User: The target is BolA-like protein 3 from Sauria: GPGRDPEAAAGLVLRCGPWRSFTSRTDGEARVTRVLREKFPRASAIRVVDISGGCGAMYEVHVESEEFREKRMVQQHQMVNQALREEIKNMHGLRIFTSTPKP

The starting binder is a nanobody: QVQLQESGGGLVQPGSSLRLSCAASGFTFSNYNMHWVRQAPGKGPEWVSSIYAEGDIINYATSVKGRFSISRDNPSKTLYLQMNSLRPEDSAVYYCAATPSNVYVVGPGFYDYRGQGTQVTVSS

Structure prediction before any mutation:
Amino acid sequence: GPGRDPEAAAGLVLRCGPWRSFTSRTDGEARVTRVLREKFPRASAIRVVDISGGCGAMYEVHVESEEFREKRMVQQHQMVNQALREEIKNMHGLRIFTSTPKP
Amino acid sequence: QVQLQESGGGLVQPGSSLRLSCAASGFTFSNYNMHWVRQAPGKGPEWVSSIYAEGDIINYATSVKGRFSISRDNPSKTLYLQMNSLRPEDSAVYYCAATPSNVYVVGPGFYDYRGQGTQVTVSS
Repeated sequence: GPGRDPEAAAGLVLRCGPWRSFTSRTDGEARVTRVLREKFPRASAIRVVDISGGCGAMYEVHVESEEFREKRMVQQHQMVNQALREEIKNMHGLRIFTSTPKP
Repeated sequence: QVQLQESGGGLVQPGSSLRLSCAASGFTFSNYNMHWVRQAPGKGPEWVSSIYAEGDIINYATSVKGRFSISRDNPSKTLYLQMNSLRPEDSAVYYCAATPSNVYVVGPGFYDYRGQGTQVTVSS
């Protein structure tokens, strides 16, 4: 088996959800992605990463959308924050990145 | 190279006011959103307030809204926190923190830079 502390590794994996296939994202990442796709249907890219080791406590989200063109950065960020207002209630932290597609 | 140096903490009575300062160097201050985060003994870090790079968007934690006021002076590369009506539960080490202006942080998330902190103690 792999060379990590089995008790600590097993505890973290069990606490954070079921066994995952190679390359699958967590249930939380998928849920947040789905909400963002619904709220930003014209987004050219959406990326959600659980940065808390899979426990769903802290996320980074990246949204690239033409909808952000000609908006101030603060407006772009607040659009994403508002879209996730219900999901944020279950998070301890969220980092939001926004961009516009390259011309 | 990056430095964030907090000052202005101290021991005060409940109901008192304090003004914290954070002197920044080693990065382009006007390109960063600035934050105050606090940590009481035995507790996790708690986000207090944020101010956008241009100073036009300000957010507060519910626990401090109406009592604390964040501000920044980009020419002097200084961040401030005016703390009024202080309570014992406000006792903590207060940290100044920075994230690039192209990122927005909600809650006690990651910060690109964080200072060493200044102690605020409010005792009856």

Where do they meet?

Advisor: All structures and outcomes here are computed predictions, with no experimental measurement behind them. Numbering is sequential along each chain, not by an antibody scheme.

The binder's CDR3 loop runs along a target strand, where its Tyr104 and Val106 form backbone hydrogen bonds with target Ile96 and Leu94. Binder Val103 rests against target Arg95 and Phe97, and binder Asp112 forms a salt bridge with that arginine. In CDR2, Tyr52 and Ile57 cover target Val74 on a helix, while binder Glu54 and Asp56 pair with target Arg72.

User: What does V106I do?

Advisor: It ranks about the same, so the parent sequence, the best design so far, stays unchanged. Binder Ile106 keeps the backbone bond and adds packing against target Asn81, Ile88 and Leu94. However, the pose shifts and binder Glu54 loses its salt bridge, which may offset the gain.

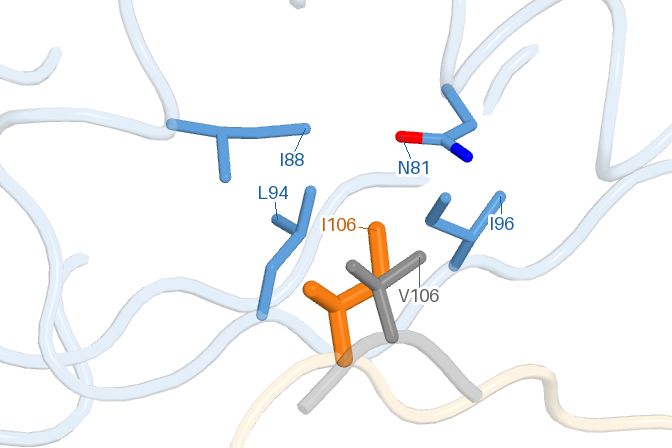
V106I, with the old side chain gray, the new one orange, and target Asn81, Ile88, Leu94 and Ile96 blue. In every panel, a dashed line is a polar contact in that particular model; the text counts only contacts that most of the models share.

User: And N102G with F110G?

Advisor: The pair ranks worse. In the parent sequence, binder Asn102 and Phe110 make backbone hydrogen bonds to target His77 and Arg95, and the phenyl ring lies against target Ile51. The variant has no reliable pose, and neither mutation can be blamed alone.

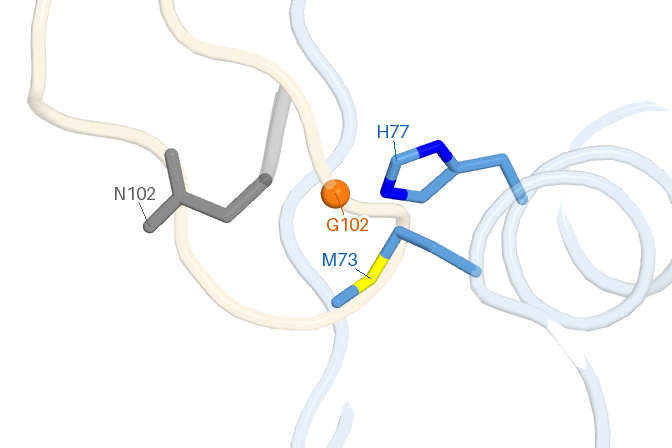
N102G laid onto the parent pose, near target Met73 and His77.

User: How about N102H with V106H?

Advisor: The calculation disfavors this step. The original residues bond through their backbones to target His77 and Leu94. Histidine rings may fit poorly there, but the variant's placement is too uncertain to tell.

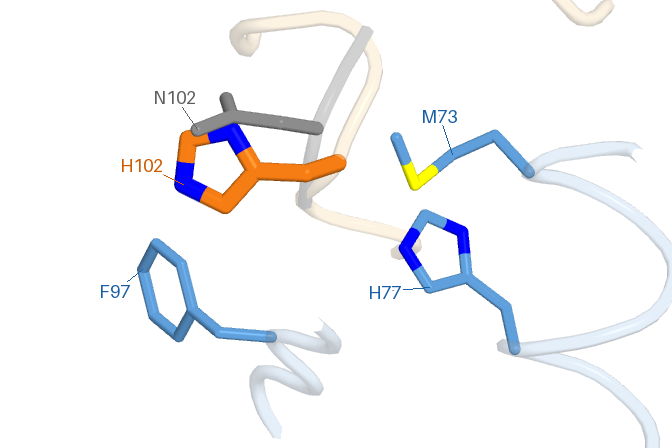
N102H laid onto the parent pose, near target Met73, His77 and Phe97.

User: What happens with Y104R and V105T?

Advisor: They rank worse. Binder Tyr104 lies against target His77, Asn81 and Ile96, while binder Val105 only grazes the strand. No dependable pose emerges for the variant. Trading a flat ring for a flexible, charged chain may cost packing, though the threonine could also contribute.

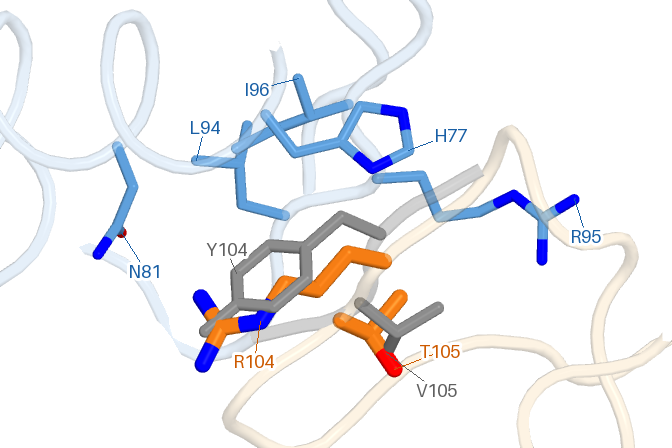
Y104R and V105T laid onto the parent pose, with target His77, Asn81, Leu94, Arg95 and Ile96.

User: And G109H?

Advisor: It ranks better and enters the parent sequence. Binder Gly109 only brushes target Met58 and Gly93, whereas histidine settles against Met58. Covering that nonpolar side chain probably helps, even though binder Glu54 loses its salt bridge to target Arg72.

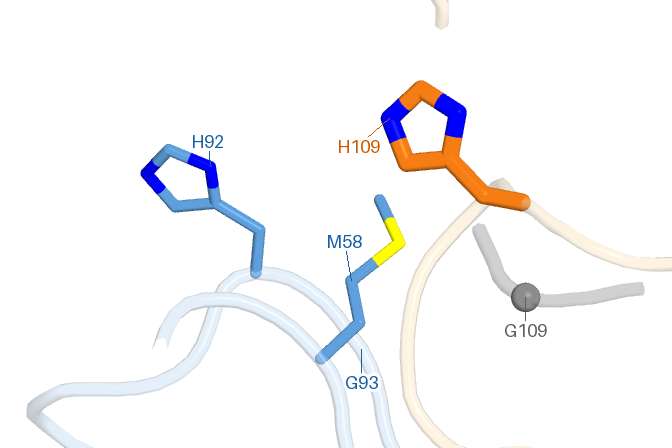
G109H beside target Met58, His92 and Gly93.

User: What about Y52N with F110Y?

Advisor: The ranking is essentially level, and neither is kept. Binder Asn52 gives up the tyrosine's packing on target Val74 and just reaches target Arg72. Binder Tyr110 retains contact with target Ile51 and Met58 and adds packing on Arg95, while binder Asn102 regains its bond to target His77. Gains and losses may cancel.

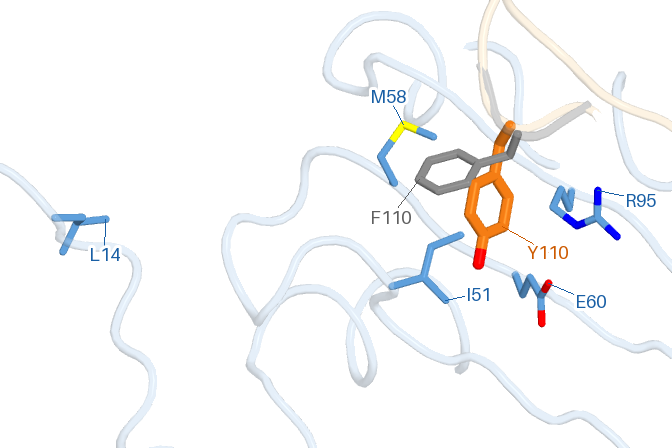
F110Y among target Leu14, Ile51, Met58, Glu60 and Arg95.

User: How does H109E fare?

Advisor: It is strongly disfavored. Binder His109 rests on target Met58, but with glutamate the complex cannot be placed reliably. A carboxylate is costly to remove from water, so it is probably a poor partner for methionine.

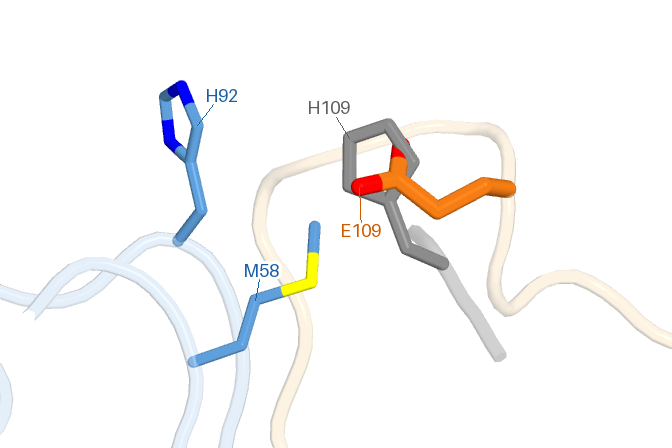
H109E near target Met58 and His92.

User: And I57Y?

Advisor: The calculation favors it, and it is carried forward. Both side chains sit against target Val74, but the broader ring may cover the helix more fully. Binder Tyr52 and Asn102 also recover hydrogen bonds to target His77.

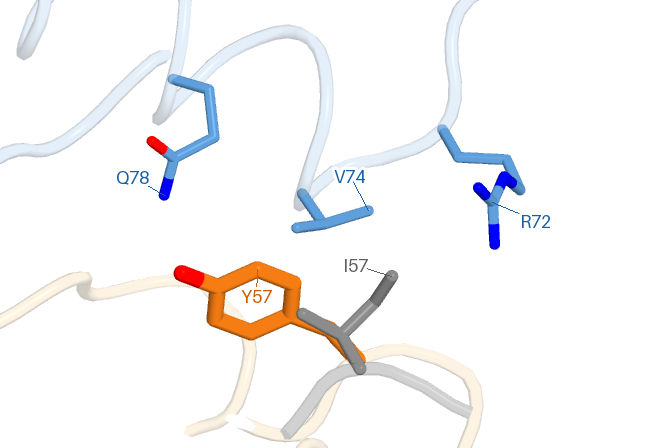
I57Y beside target Arg72, Val74 and Gln78.

User: What does Y52F do?

Advisor: It ranks far worse. Binder Tyr52 contacts target Val74 and hydrogen-bonds to His77, whereas the phenylalanine lies against target Asn81 and Ile88 in a different pose. The ring may need its hydroxyl to sit properly, but the bond itself seems dispensable, since the Y52N and F110Y pair holds its rank.

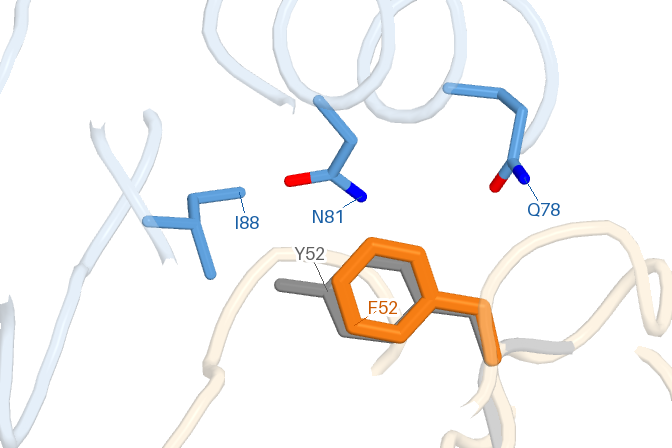
Y52F, with the old binder laid onto the new pose, near target Gln78, Asn81 and Ile88.

User: How about S101I with V106Y?

Advisor: This step is heavily disfavored. Binder position 101 stays at the fringe of target Met73 and His77. Binder Tyr106 keeps its backbone bond but trades the valine's contact with target Ile88 for Gly93, and binder Tyr104 loses a hydrogen bond to target Gln78. The new ring may be too bulky, though its effect is not isolated.

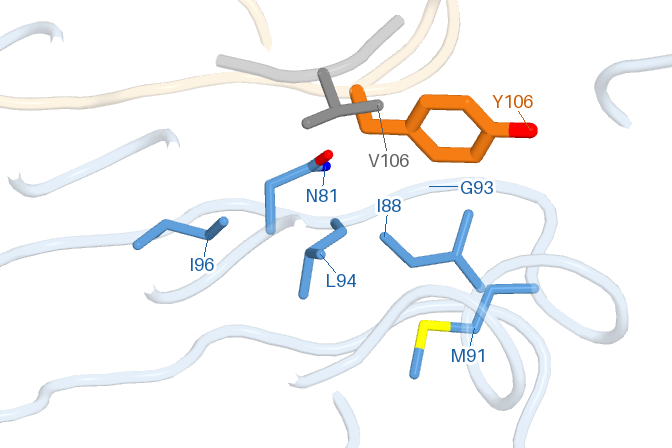
V106Y among target Asn81, Ile88, Met91, Gly93, Leu94 and Ile96.

User: And S101V with V103W?

Advisor: They rank far worse. Binder Ser101 makes little contact, while binder Val103 fits against target Arg95 and Phe97. Tryptophan might crowd that spot, but with two mutations and no trustworthy pose, the cause stays open.

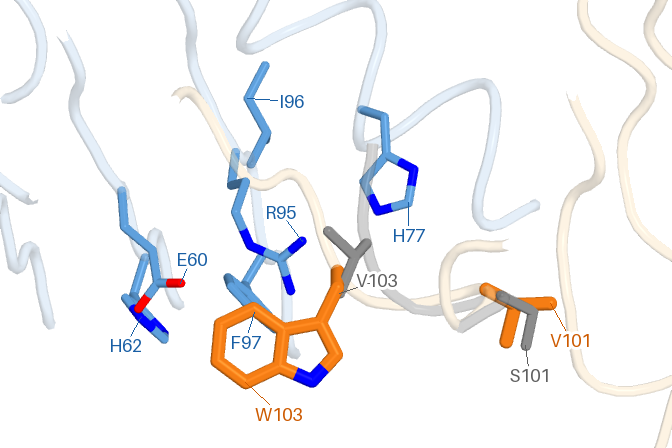
V103W and S101V laid onto the parent pose, with target residues including His77, Arg95 and Phe97.

User: What about F110G alone?

Advisor: It ranks better and joins the parent sequence. The ring's packing against target Ile51 and Met58 disappears, but binder Gly110 keeps its bond to target Arg95 and adds a backbone bond with target Leu12. Glycine's flexibility may let the loop settle. This casts suspicion on N102G in the earlier pair, although the parent sequence differs there.

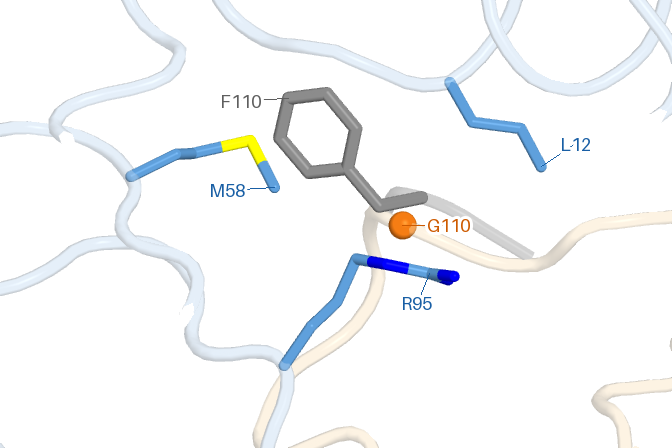
F110G, with the old binder laid onto the new pose, near target Leu12, Met58 and Arg95.

User: What happens with S101P and H109L?

Advisor: The pair is favored, and both are kept. Binder His109 contacts target Leu14 and Met58, while leucine lies against target Met58 and His92. Binder Pro101 remains peripheral, and binder Asn102 loses its bond to target His77. Leucine plausibly suits the nonpolar methionine, but the proline could also matter by stiffening the loop.

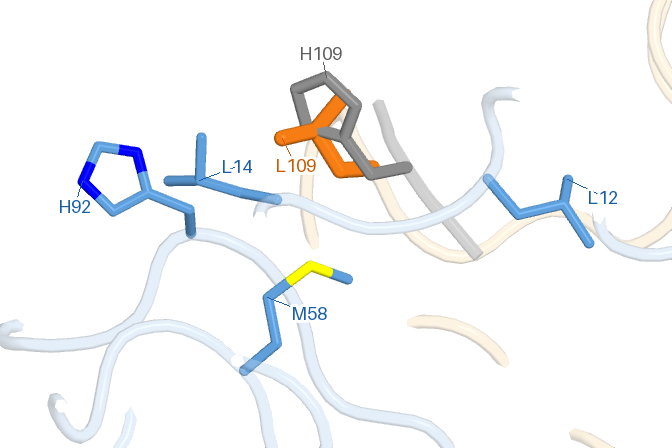
H109L among target Leu12, Leu14, Met58 and His92.

User: And Y111A with Y113R?

Advisor: The calculation strongly disfavors them. Both binder tyrosines only skim the target around Leu12, so their contacts do not explain why the variant lacks a settled pose. They may help support CDR3's shape.

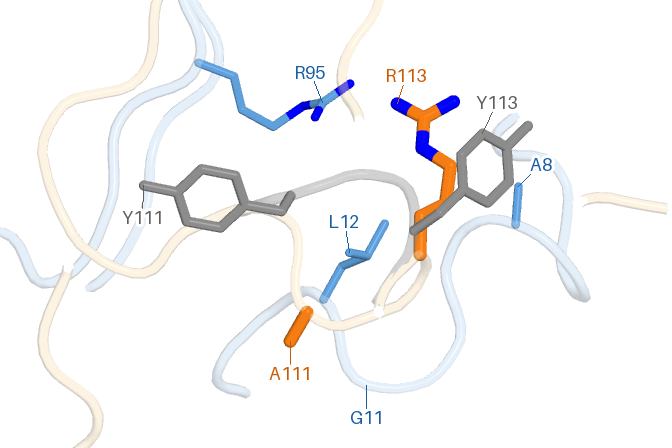
Y111A and Y113R laid onto the parent pose, with target Ala8, Gly11, Leu12 and Arg95.

User: How do Y52V and P101S fare?

Advisor: They rank better and form the new parent sequence. Binder Tyr52 by now has no consistent target contact, whereas valine nestles against target Val74. Binder position 101 remains marginal as serine, and binder Tyr104 loses its packing on target Asn81. The new nonpolar contact may help, but the two mutations are not separated.

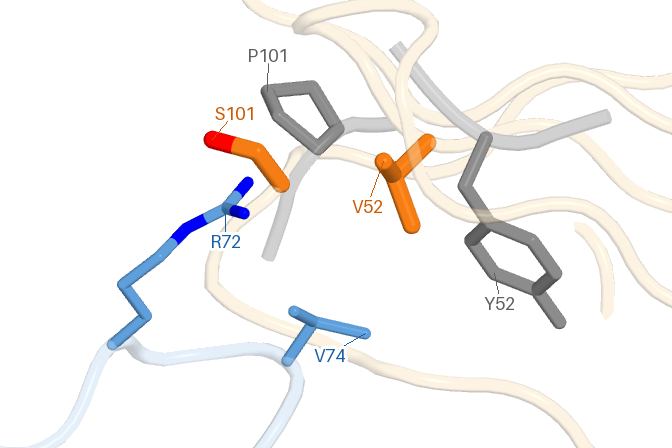
Y52V and P101S, with target Arg72 and Val74.

User: What does Y104V do?

Advisor: It ranks far worse. Binder Tyr104 lies against target His77 and Gln78, hydrogen-bonds to the latter and pairs its backbone with target Ile96. Valine, in a different pose, pairs with target Leu94 and contacts Asn81 and Ile88, much as binder Val106 does in the parent sequence. The tyrosine probably helps hold the strands in register.

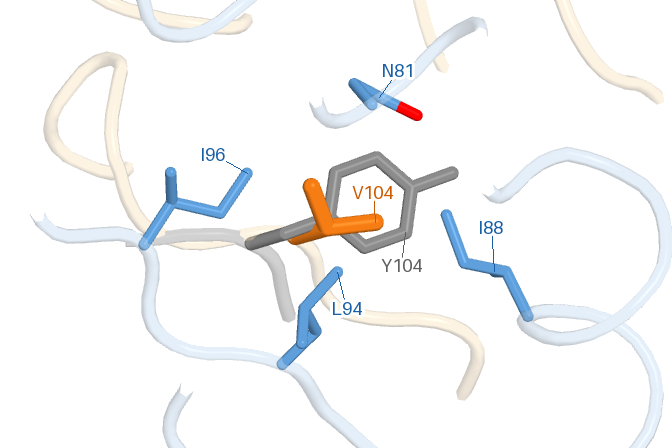
Y104V, with the old binder laid onto the new pose, near target Asn81, Ile88, Leu94 and Ile96.

User: And V105Y?

Advisor: It is strongly disfavored. Binder Val105 hardly meets target Leu94 and Arg95, and tyrosine does gain packing on Arg95. But the pose shifts, separating binder Val106 from target Asn81 and binder Leu109 from target Met58, and breaking the bond from binder Gly110 to target Arg95. The ring seems to gain contact at its neighbors' expense.

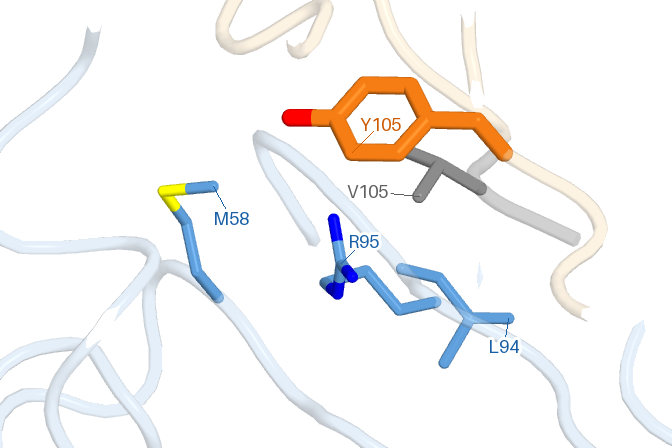
V105Y beside target Met58, Leu94 and Arg95.

User: What about V105Q?

Advisor: It ranks worse. Like valine, glutamine only grazes the target strand. Binder Tyr104 gains packing on target Asn81 as binder Val106 loses it, and binder Pro108 parts from target His92. Valine's preference for an extended backbone may help position the loop.

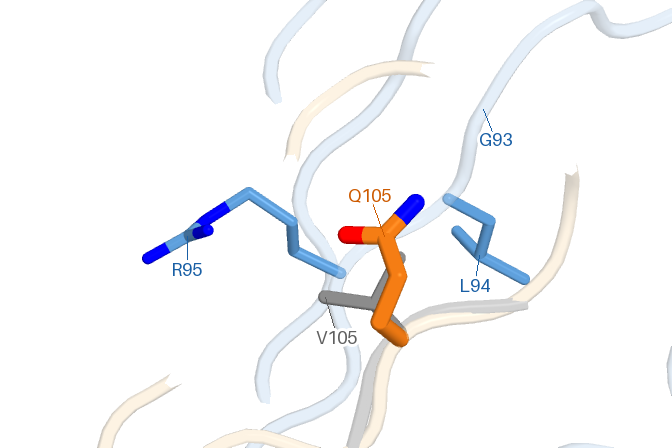
V105Q beside target Gly93, Leu94 and Arg95.

User: Which design ranks best overall?

Advisor: The one carrying Y52V, I57Y, G109L and F110G: QVQLQESGGGLVQPGSSLRLSCAASGFTFSNYNMHWVRQAPGKGPEWVSSIVAEGDYINYATSVKGRFSISRDNPSKTLYLQMNSLRPEDSAVYYCAATPSNVYVVGPLGYDYRGQGTQVTVSS

It ranks far better than the start, and its interface is predicted with confidence.

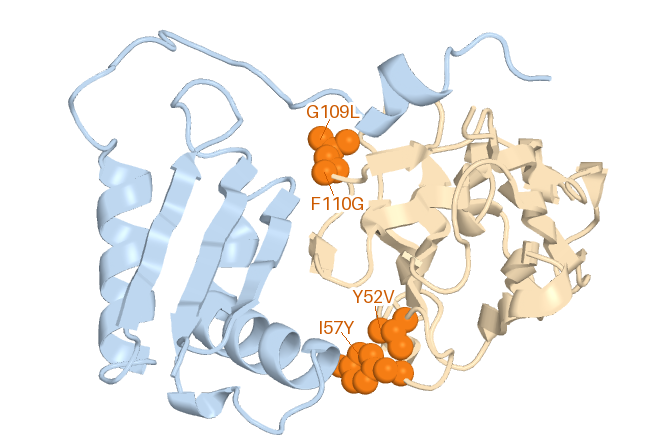
The final complex, with the target pale blue, the binder pale orange and side chains that differ from the start as orange spheres.

User: What does this target want from a binder?

Advisor: The predictions favor a CDR3 that pairs with the target's backbone, joining binder Tyr104, Val106 and Leu109 to target Ile96, Leu94 and His92. Binder position 104 does best with tyrosine, which also reaches target His77 and Gln78. At binder 109, an uncharged side chain covering target Met58 is favored, with glycine next door at 110. Compact valines suit binder 103, 105 and 106, and isoleucine is tolerated at 106.

In CDR2, the best design covers target Val74 with binder Val52 and Tyr57. Its acidic residues meet target arginines, with binder Glu54 and Asp56 at Arg72 and, from CDR3, Asp112 at Arg95, although no step mutates these.

The calculation disfavors glutamate at binder 109, valine at 104, phenylalanine at 52, and tyrosine or glutamine at 105. On evidence from paired mutations only, it also argues against rings at 103 or 106 and against replacing binder Asn102 or the Tyr111 and Tyr113 pair.